# Designing a minibinder for a bacterial conserved domain protein

A tryptophan sits in a loop at one edge of this site, beside a proline and a leucine. Next to them lie strands bearing aliphatic side chains and arginines. The target is a bacterial protein known as a conserved domain protein, possibly just one domain of it.

Target sequence: MSTRKRRMSHLGYTPLPGAQIRYIITAGKQIVALTGFGAAAWQTAPRDKFIGWTHDQRKKNLNLITNNARFLILPWVKSKNLASRILSLTARRLPDDWEEKYNIRPVLLESFVQKNLFSGTCYKAANWVNVGQTKGRGKLGPAGKISVPIKDIWLYPLAKKFRLFLKN

Starting binder: MSAREQRMVEIQDDLADAINALRAVKGLPPQNNQQRPVEDGDDDDDDEKIAALEAVIKQLVAELRELLAQ

Computed backbone of the complex, before any changes:
């Protein structure tokens, strides 16, 4: 894998709110899965604690994180370990594709996965790290109102020294 | 973006919705699709809903495969 010299990110907060890369996964001529990567979540405590960054570092460097926002396997596809293999293949491909399209090379992937979904098992099998859960609290406040589903937060470092980039 | 690329994006979004609607009818949890709004379900026989959703998914997949071959 080439190590491209990181040049000039001329400013620390070039926002990418609409950035997306989508993959159609095939086996031969058959479509078997759809994956997609997009912008990172603005704030989530377990991820931010795992990185150890300040608010200013997060504001500056959030665009170095990319979210696996879509991961769907077609309903008639039955293949053991396919999901984790797809995650591994796309995680290998994404940094080059993202850099080509947006001129930014991501250093960390994230995904938010509702508990008890098969997707959590595949993230573990693809060597992602579970760093905690969302709080499940809606915007209506803490008084026991509407709750949203709790999601596991899975992270995948794309570089050994990913914290150096994120805390710069 | 070309009209072909635009249609392929639309099909992928429609497939994500249809796949998760099918899973909901079957009582299965959704697959990861964080960019969706939801839902609606109602009250015909679940077997008829399943067959209709499977037909929609098959048509969308066939169109997507055709576009990929161009």
């Amino acid at each position: 894998m080439s190590t491209r010299k990181r040049r000039m990110s001329h400013l620390g907060y070039t926002p990418l709110p609409g950035a997306q890369i989508r993959y159609i996964i095939t086996a031969g001529k058959q479509i078997v899965a759809l994956t997609g990567f997009g912008a990172a979540a603005w704030q989530t405590a377990p991820r931010d604690k795992f990185i150890g960054w300040t608010h200013d570092q997060r504001k500056k460097n959030l665009n170095l994180i990319t979210n696996n926002a879509r991961f769907l396997i077609l309903p008639w596809v039955k293949s053991k370990n396919l999901a984790s293999r797809i995650l591994s293949l796309t995680a290998r491909r994404l940094p080059d594709d993202w850099e080509e399209k947006y001129n930014i090379r991501p250093v960390l992937l994230e995904s938010f996965v509702q508990k008890n979904l098969f997707s959590g098992t595949c993230y573990k099998a693809a060597n992602w790290v579970n760093v905690g859960q969302t709080k499940g609290r809606g915007k209506l406040g803490p008084a026991g109102k509407i709750s949203v589903p709790i999601k596991d937060i899975w992270l995948y470092p794309l570089a050994k020294k990913f914290r150096l980039f994120l805390k710069n | 973006m070309s009209a072909r690329e635009q249609r392929m994006v639309e099909i992928q979004d429609d497939l994500a919705d249809a796949i998760n609607a099918l899973r909901a009818v079957k009582g299965l949890p959704p697959q990861n699709n964080q960019q969706r709004p939801v839902e609606d379900g109602d009250d015909d026989d679940d077997d008829e809903k399943i067959a209709a959703l499977e037909a929609v998914i098959k048509q969308l997949v066939a169109e997507l495969r055709e576009l990929l071959a161009q």

Every structure and every verdict on binding here is computed, not measured.

The 70-residue binder has two helices joined by a long loop. In helix 1, D13 forms salt bridges with target R22 and R70. Helix 2 lies across target I24, I31, L74, P75 and W76, while the loop reaches target A69 to I73. Substitutions always refer to the binder, and each variant is compared with the baseline, the best design so far.

## Variant 1

Is V9E + A16V + Q31E + I57D predicted to be beneficial, detrimental or neutral?

Strongly detrimental. No reliable complex emerges, so only the old contacts offer clues. V9 rests against target R22, A16 grazes target R70 and L72, and Q31 hydrogen-bonds to the backbone of target I73. I57 covers target P75 and W76, where a carboxylate would plausibly be costly, though no substitution is isolated.

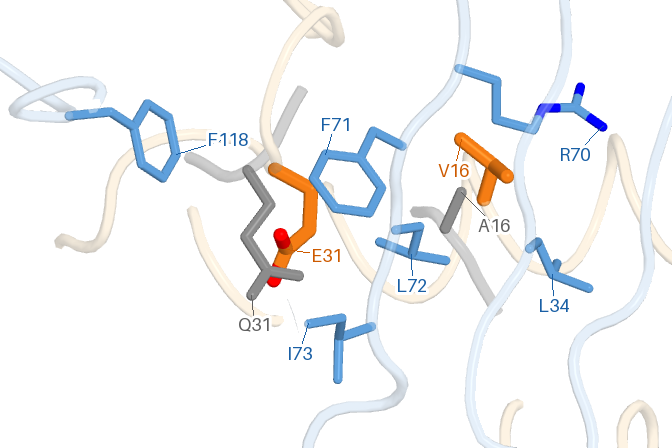
Q31E and A16V near target R70, L72 and I73, with old side chains gray, new ones orange and target residues blue. In every panel, a dashed line is a polar contact in that particular model; only those that persist from model to model count as bonds in the text.

## Variant 2

Does L15I + D40L weaken the predicted interaction?

No, it tightens, and this becomes the baseline. In helix 1, isoleucine keeps leucine's hydrophobic contact with target L34, while loop position 40 stays off the target. Binder I19 gains target L72, but binder L68 loses target I31 and some loop hydrogen bonds go. These contacts do not clearly explain the gain.

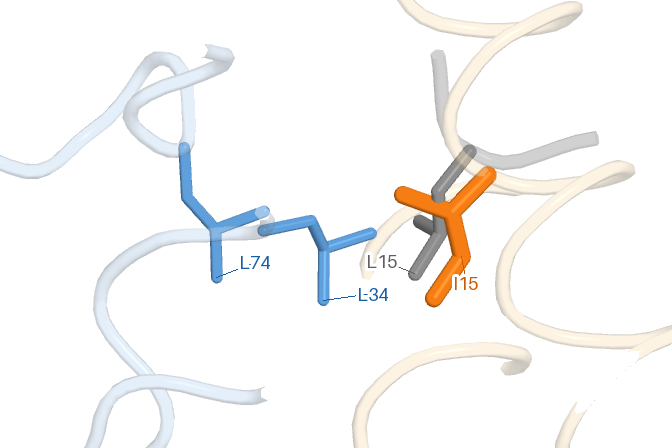
L15I beside target L34 and L74.

## Variant 3

N33F + V38T + I57L + R65A: a predicted gain, loss or wash?

A wash, so the baseline stands. The pose shifts, and F33 retains target A69 but drops the asparagine's hydrogen bonds. A65 gives up a hydrogen bond to target Q30, and position 38 remains free. L57 still covers target P75 and W76, suggesting that a similar hydrophobe serves there and that the lost polar contacts are dispensable.

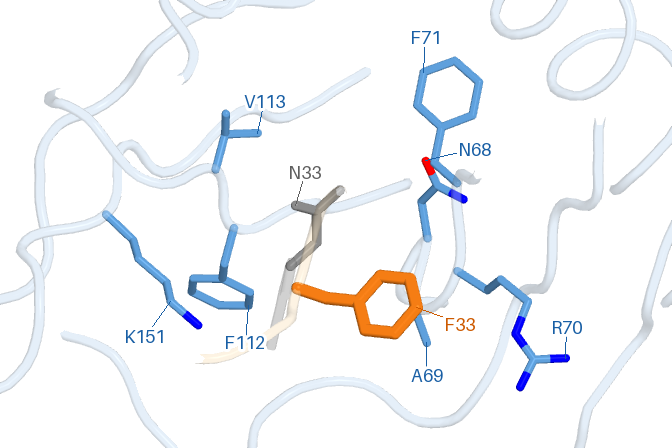
N33F near target N68, A69 and F112.

## Variant 4

Is Q34W + R65T expected to give the target a stronger partner?

No, a much weaker one. Binder Q34 lies against target A69, whereas the tryptophan settles among target L34 and R70 to L72. T65 loses the bond to target Q30 and only brushes target I31. The binder moves, pulling its Q12 off target I24, perhaps to accommodate the bulky indole.

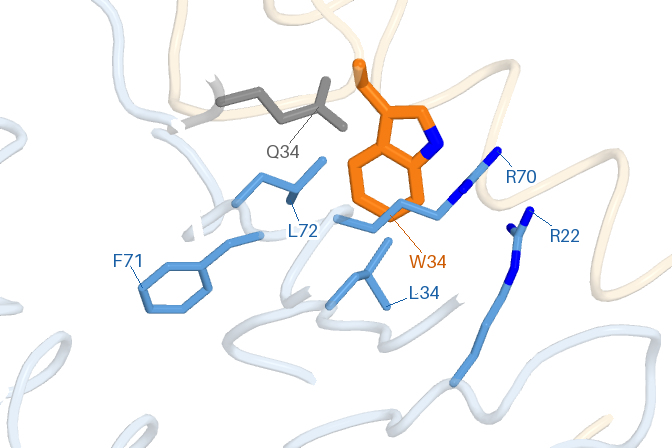
Q34W near target L34, R70, F71 and L72, with the old binder overlaid on the new pose.

## Variant 5

Which label fits the prediction for I57R + L64F: beneficial, detrimental or neutral?

Detrimental, severely so, with no dependable complex to inspect. Both substitutions alter nonpolar contacts of helix 2. Arginine brings charge to target P75 and W76, and a rigid phenyl ring may not fit where leucine meets target I24 and I31. Either could be responsible.

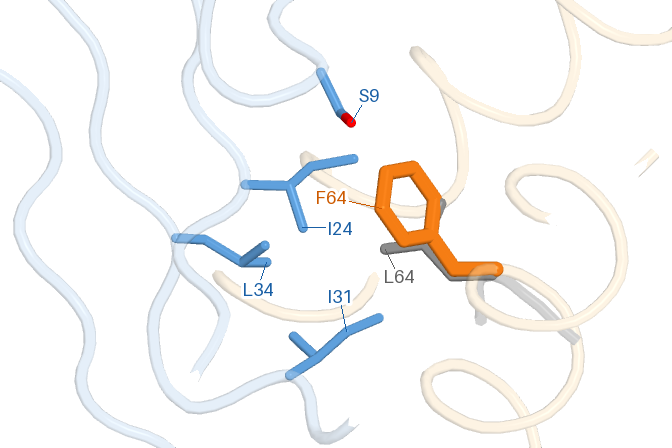
L64F near target I24 and I31, with the variant overlaid on the earlier pose.

## Variant 6

Is I19G + N20H + V61M + R65G predicted to weaken the interaction?

Yes. G19 gives up most of the contact with target L72 and P75, and G65 leaves target Q30 and I31. H20 reaches target L72 and M61 keeps valine's partners, but the pose shifts and binder K58 slips off target W76. Glycines may also destabilize both helices.

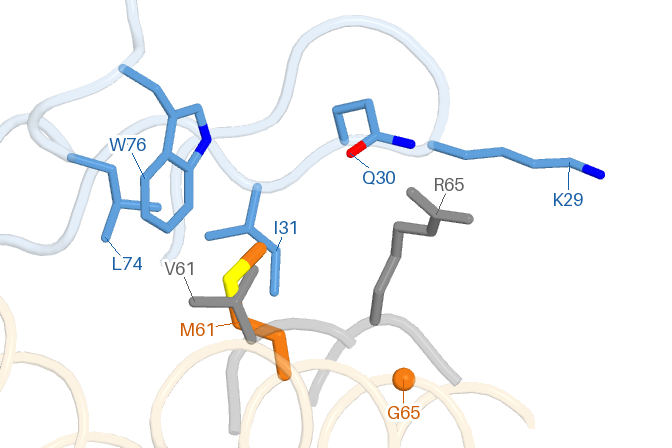
V61M and R65G near target Q30, I31, L74 and W76.

## Variant 7

Gain, loss or wash in the prediction for A24H + N32D + K58R + R65E?

A gain, and all four carry forward. E65 stays against target I31 and hydrogen-bonds to its backbone instead of to target Q30, while binder L68 regains target I31. R58 keeps target W76, and H24 is off the interface. D32 loses a backbone bond to target K151 and only skims target R70. Added acid may suit this basic surface, but the credit cannot be divided.

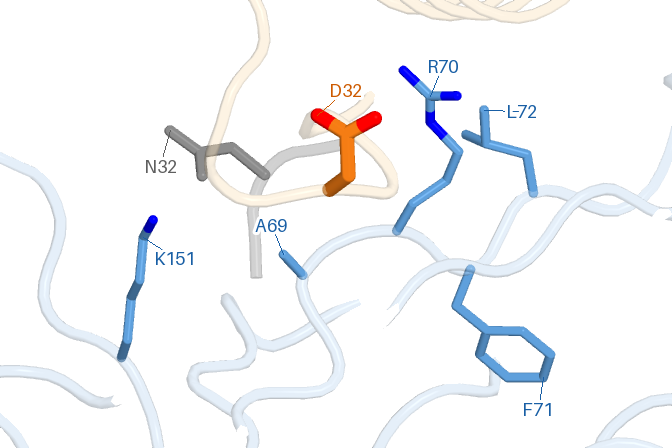
N32D near target A69, R70, L72 and K151.

## Variant 8

Does V9H + D32E + R58K + V61I make a stronger predicted partner?

No, an equivalent one, and it is not kept. H9 adds target L11 and T14, and the longer E32 forms a salt bridge with target R70. K58 holds target W76, but I61 trades that ring for target I31, and binder I57 loses target P75. Gains and losses may cancel.

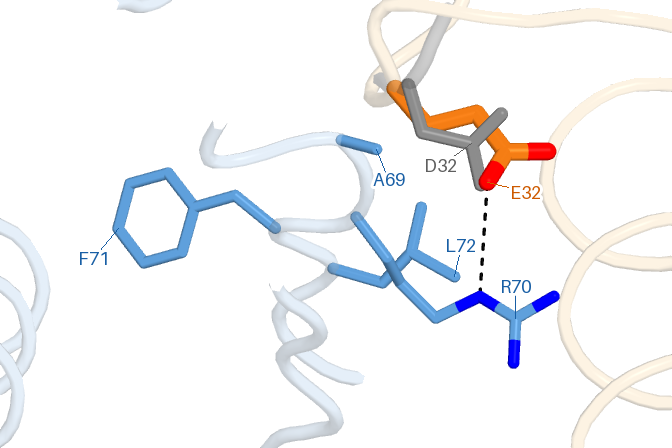
D32E beside target R70 and L72.

## Variant 9

Should D32N + I57V + V61L + L64K be beneficial, detrimental or neutral, by prediction?

Heavily detrimental, and the binder cannot be placed with confidence. N32 removes a charge near target R70, while V57 and L61 resize the hydrophobes facing target W76. The likeliest culprit is K64, which puts a charge where leucine meets target I24 and I31.

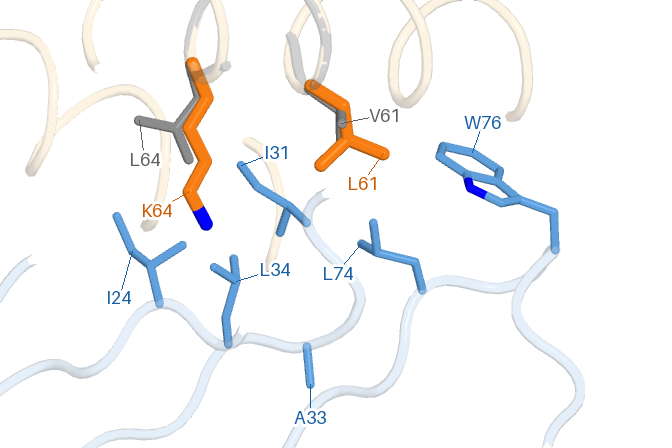
L64K and V61L near target I24, I31, L74 and W76, with the variant overlaid on the earlier pose.

## Variant 10

Does V9Y + R23N + D32L + N33Q weaken the modelled interaction?

Yes, it does. Y9 stays on target R22, and N23 loses a faint contact with target N116. L32 spreads over target N68 to F71, pairing backbones with the latter, but Q33 forfeits the asparagine's bonds to target A69 and F112. The new loop contacts apparently do not repay the losses, which include the acid near target R70.

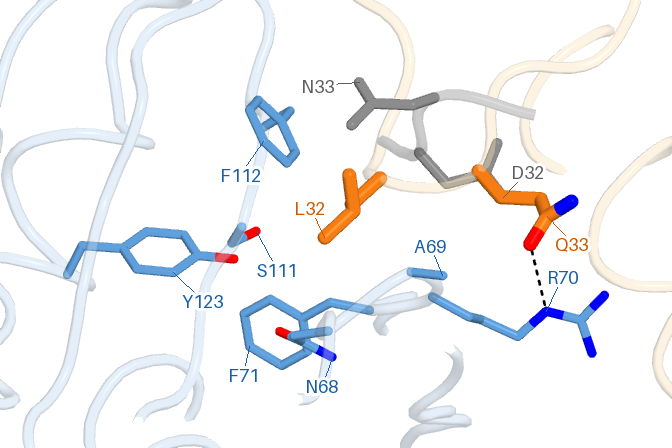
N33Q and D32L near target A69, R70, F71 and F112, with the old binder overlaid on the new pose.

## Variant 11

Is M1H + Q31D + D32P + N33E a computed gain, loss or wash?

A wash, leaving the baseline unchanged. Position 1 stays clear of the target. D31 loosens from target L72 and E33 drops the bonds to target A69 and F112. In a shifted pose, P32 finds target Q114 and K151, and binder P30 bonds to target Q114. The loop seems to have several comparable arrangements.

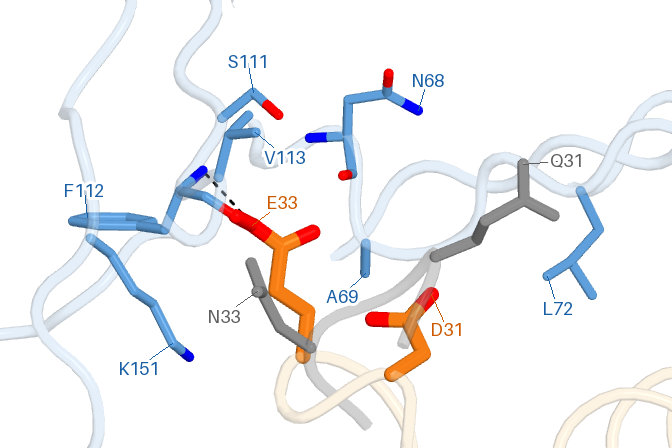
N33E and Q31D near target A69, L72, F112 and K151.

## Variant 12

Would Q34L + L64V offer the target a stronger partner, as modelled?

No, a far weaker one. Binder L34 keeps target A69, but the shorter V64 touches target I31 without reaching target I24. Along helix 2, V61 loses target W76, L68 loses target I31, and E65 loses its hydrogen bond. This suggests that leucine's length at 64 helps seat the whole helix.

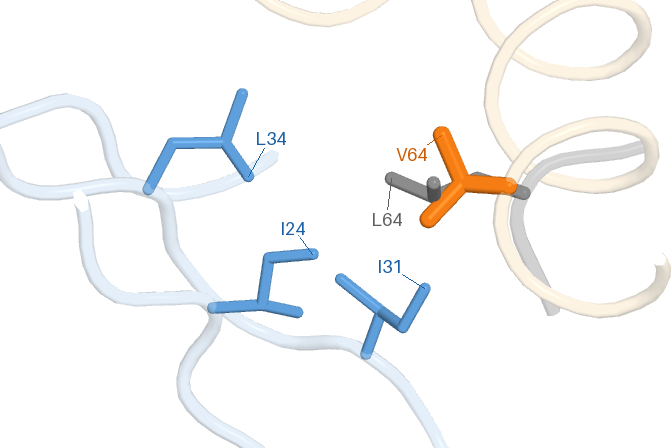
L64V beside target I24, I31 and L34.

## Variant 13

Is the predicted effect of M8L + P30R + D32H + R58E beneficial, detrimental or neutral?

Detrimental. L8 drops a marginal contact with target I24, and E58 stays on target W76. The loop gains, as R30 pairs backbones with target F118 and H32 bonds to target N68, F71 and S111. Yet the pose shifts, costing binder E65 its hydrogen bond and binder L68 its contact with target I31. Seating helix 2 may matter more than enriching the loop.

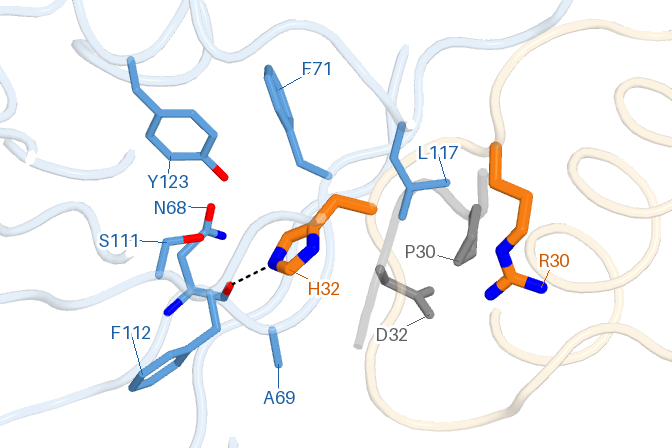
D32H and P30R near target N68, F71, S111 and L117.

## Variant 14

Is V9E + I19D + Q34M + D44L expected to weaken the interaction?

No, the predicted interaction tightens, giving a new baseline. E9 stays against target R22 and adds a hydrogen bond from its own backbone. M34 moves from target A69 to Y13, and L44 is off the interface. D19 keeps target L72 but loses L74 and P75, so that hydrophobe is evidently not essential. The cause of the gain is unclear, although E9's presence suggests it was not the main fault in variant 1.

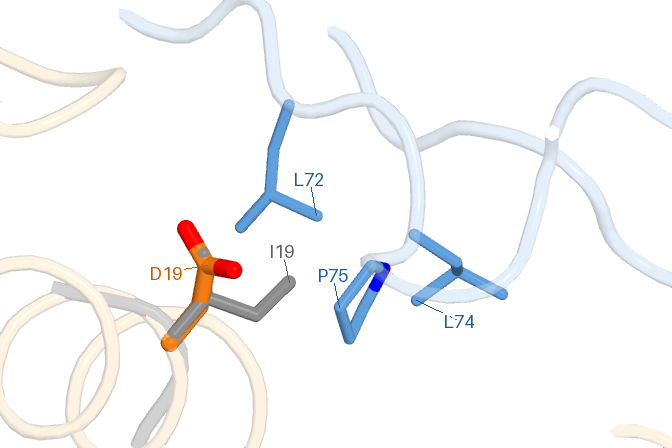
I19D beside target L72, L74 and P75.

## Variant 15

Does R4L + M8R + E9P + E65L come out as a predicted gain, loss or wash?

A large loss. P9 loses the hydrogen bond to target R22, and L65 loses the one to target I31. R8 makes no lasting contact. In the shifted pose, L4 pairs backbones with target I24 while binder Q12 leaves it. Proline lacks a backbone NH and may distort helix 1.

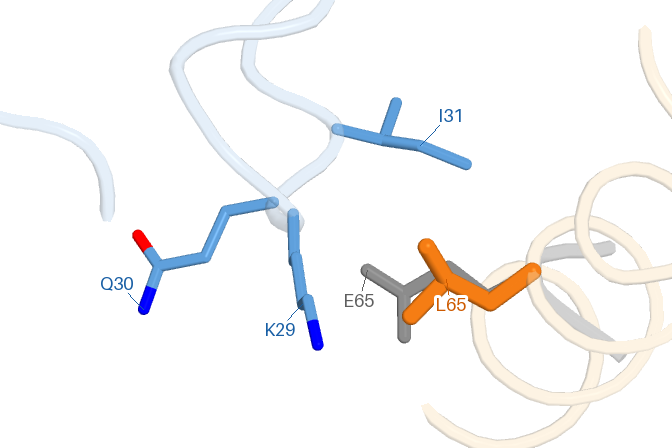
E65L beside target K29, Q30 and I31.

## Variant 16

Does the target get a stronger predicted partner from E5Y + N33G + E65D + L68V?

No, a weaker one, in a different pose. Position 5 remains unengaged, and G33 loses the bonds to target A69 and K151. D65 and V68 no longer touch target I31 and I24, respectively. Both are shorter and less helix-friendly than their predecessors, which may loosen the end of helix 2.

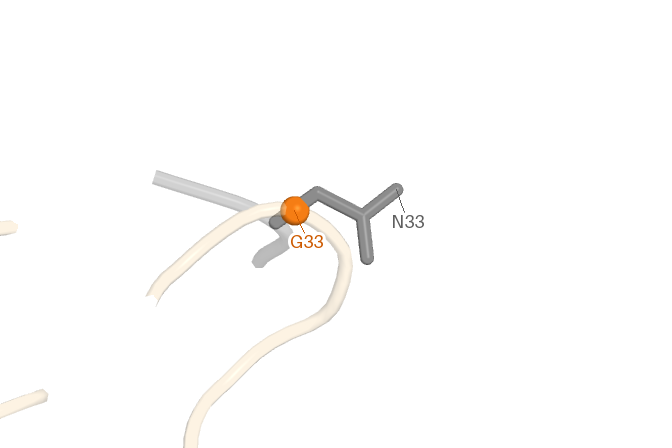
N33G, with the old binder overlaid on the new pose and no target residue close enough to draw.

## Variant 17

Beneficial, detrimental or neutral: what is predicted for Q59R + V61A?

Neutral, and the baseline stays. Position 59 is away from the interface. A61 loses target L74 but still touches target W76, so this position seems not to need valine's full bulk.

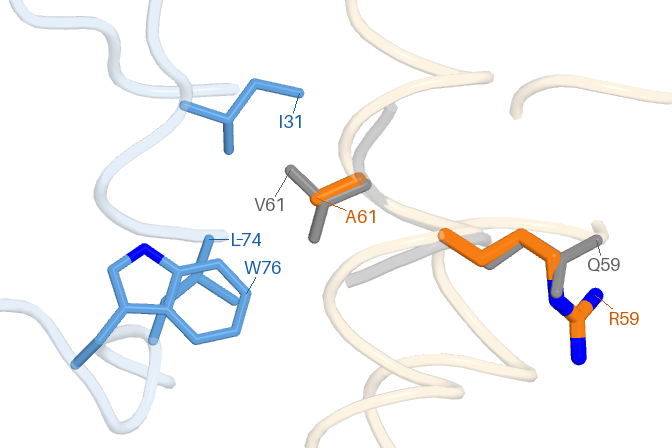
V61A and Q59R, with target I31, L74 and W76.

## Variant 18

Does I15Y + D32V weaken the computed interaction?

Yes, greatly. Y15 extends beyond target L34 to L72 and L74, but the pose shifts and binder D19 loses target L72. V32 stays near target R70 without the salt bridge that aspartate makes in this baseline. Crowding by the ring, the lost charge, or both may be responsible.

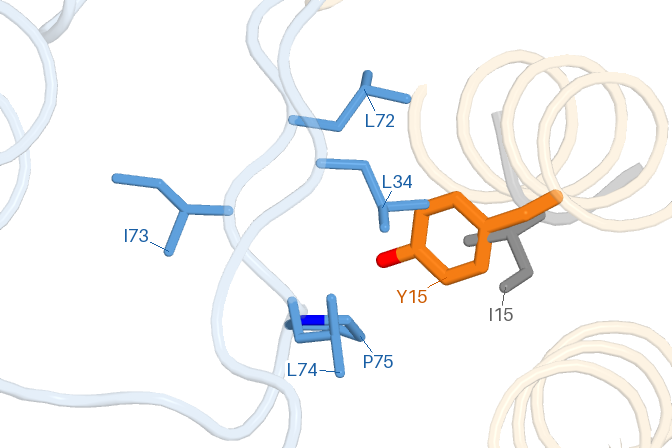
I15Y among target L34, L72 and L74.

## Variant 19

For E5R + L64K, is the prediction a gain, loss or wash?

A large loss. Position 5 is off the target before and after. K64 abandons target I24 and I31, and the binder adopts a different pose. Together with variant 9, this points to lysine being unsuited to that nonpolar patch, although E5R also adds positive charge against a basic target.

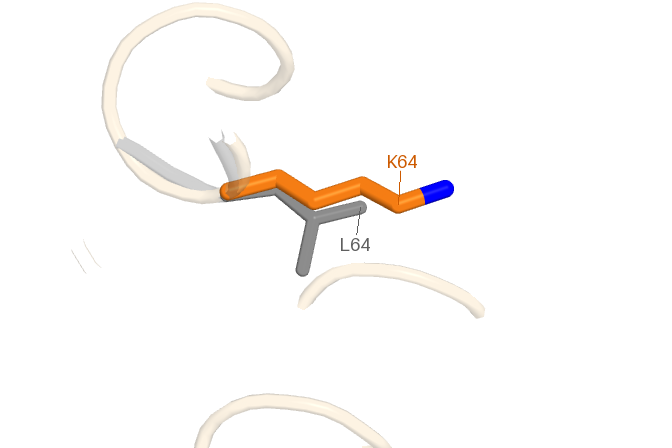
L64K, with the old binder overlaid on the new pose and no target residue close enough to draw.

## What the predictions favor

The best design is variant 14, which also carries the substitutions of variants 2 and 7. It has a confidently modelled interface and is predicted to bind far better than the start.

Final binder: MSAREQRMEEIQDDIADADNALRHVKGLPPQDNMQRPVELGDDLDDDEKIAALEAVIRQLVAELEELLAQ

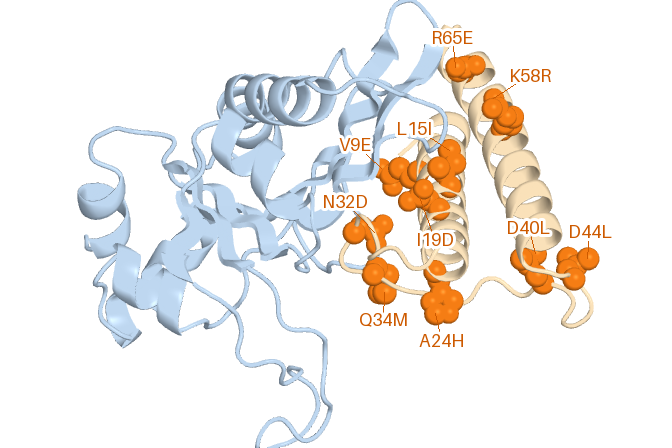
The final complex, with the target pale blue, the binder pale orange and side chains that differ from the start as orange spheres.

The predictions favor a well-seated helix 2. Binder L64 against target I24 and I31 is the clearest preference: every variant replacing it fares far worse, though none changes it alone. Position 57 suits isoleucine or leucine against target P75 and W76, while 61 tolerates alanine through isoleucine. The best design also sets R58 on target W76, E65 on target I31 and L68 on target I24.

In helix 1, the predictions favor a compact hydrophobe at 15 against target L34, with Q12 nearby. Acids suit the target's arginines: binder E9 lies against target R22, D13 bridges target R22 and R70, and loop residue D32 also pairs with target R70. The rest of the loop is more adaptable, and extra contacts there do not reliably help.

Judging from these combined substitutions, avoid charge at 57 or 64, any resizing of 64, large rings at 15 or 34, and proline or glycine within the helices.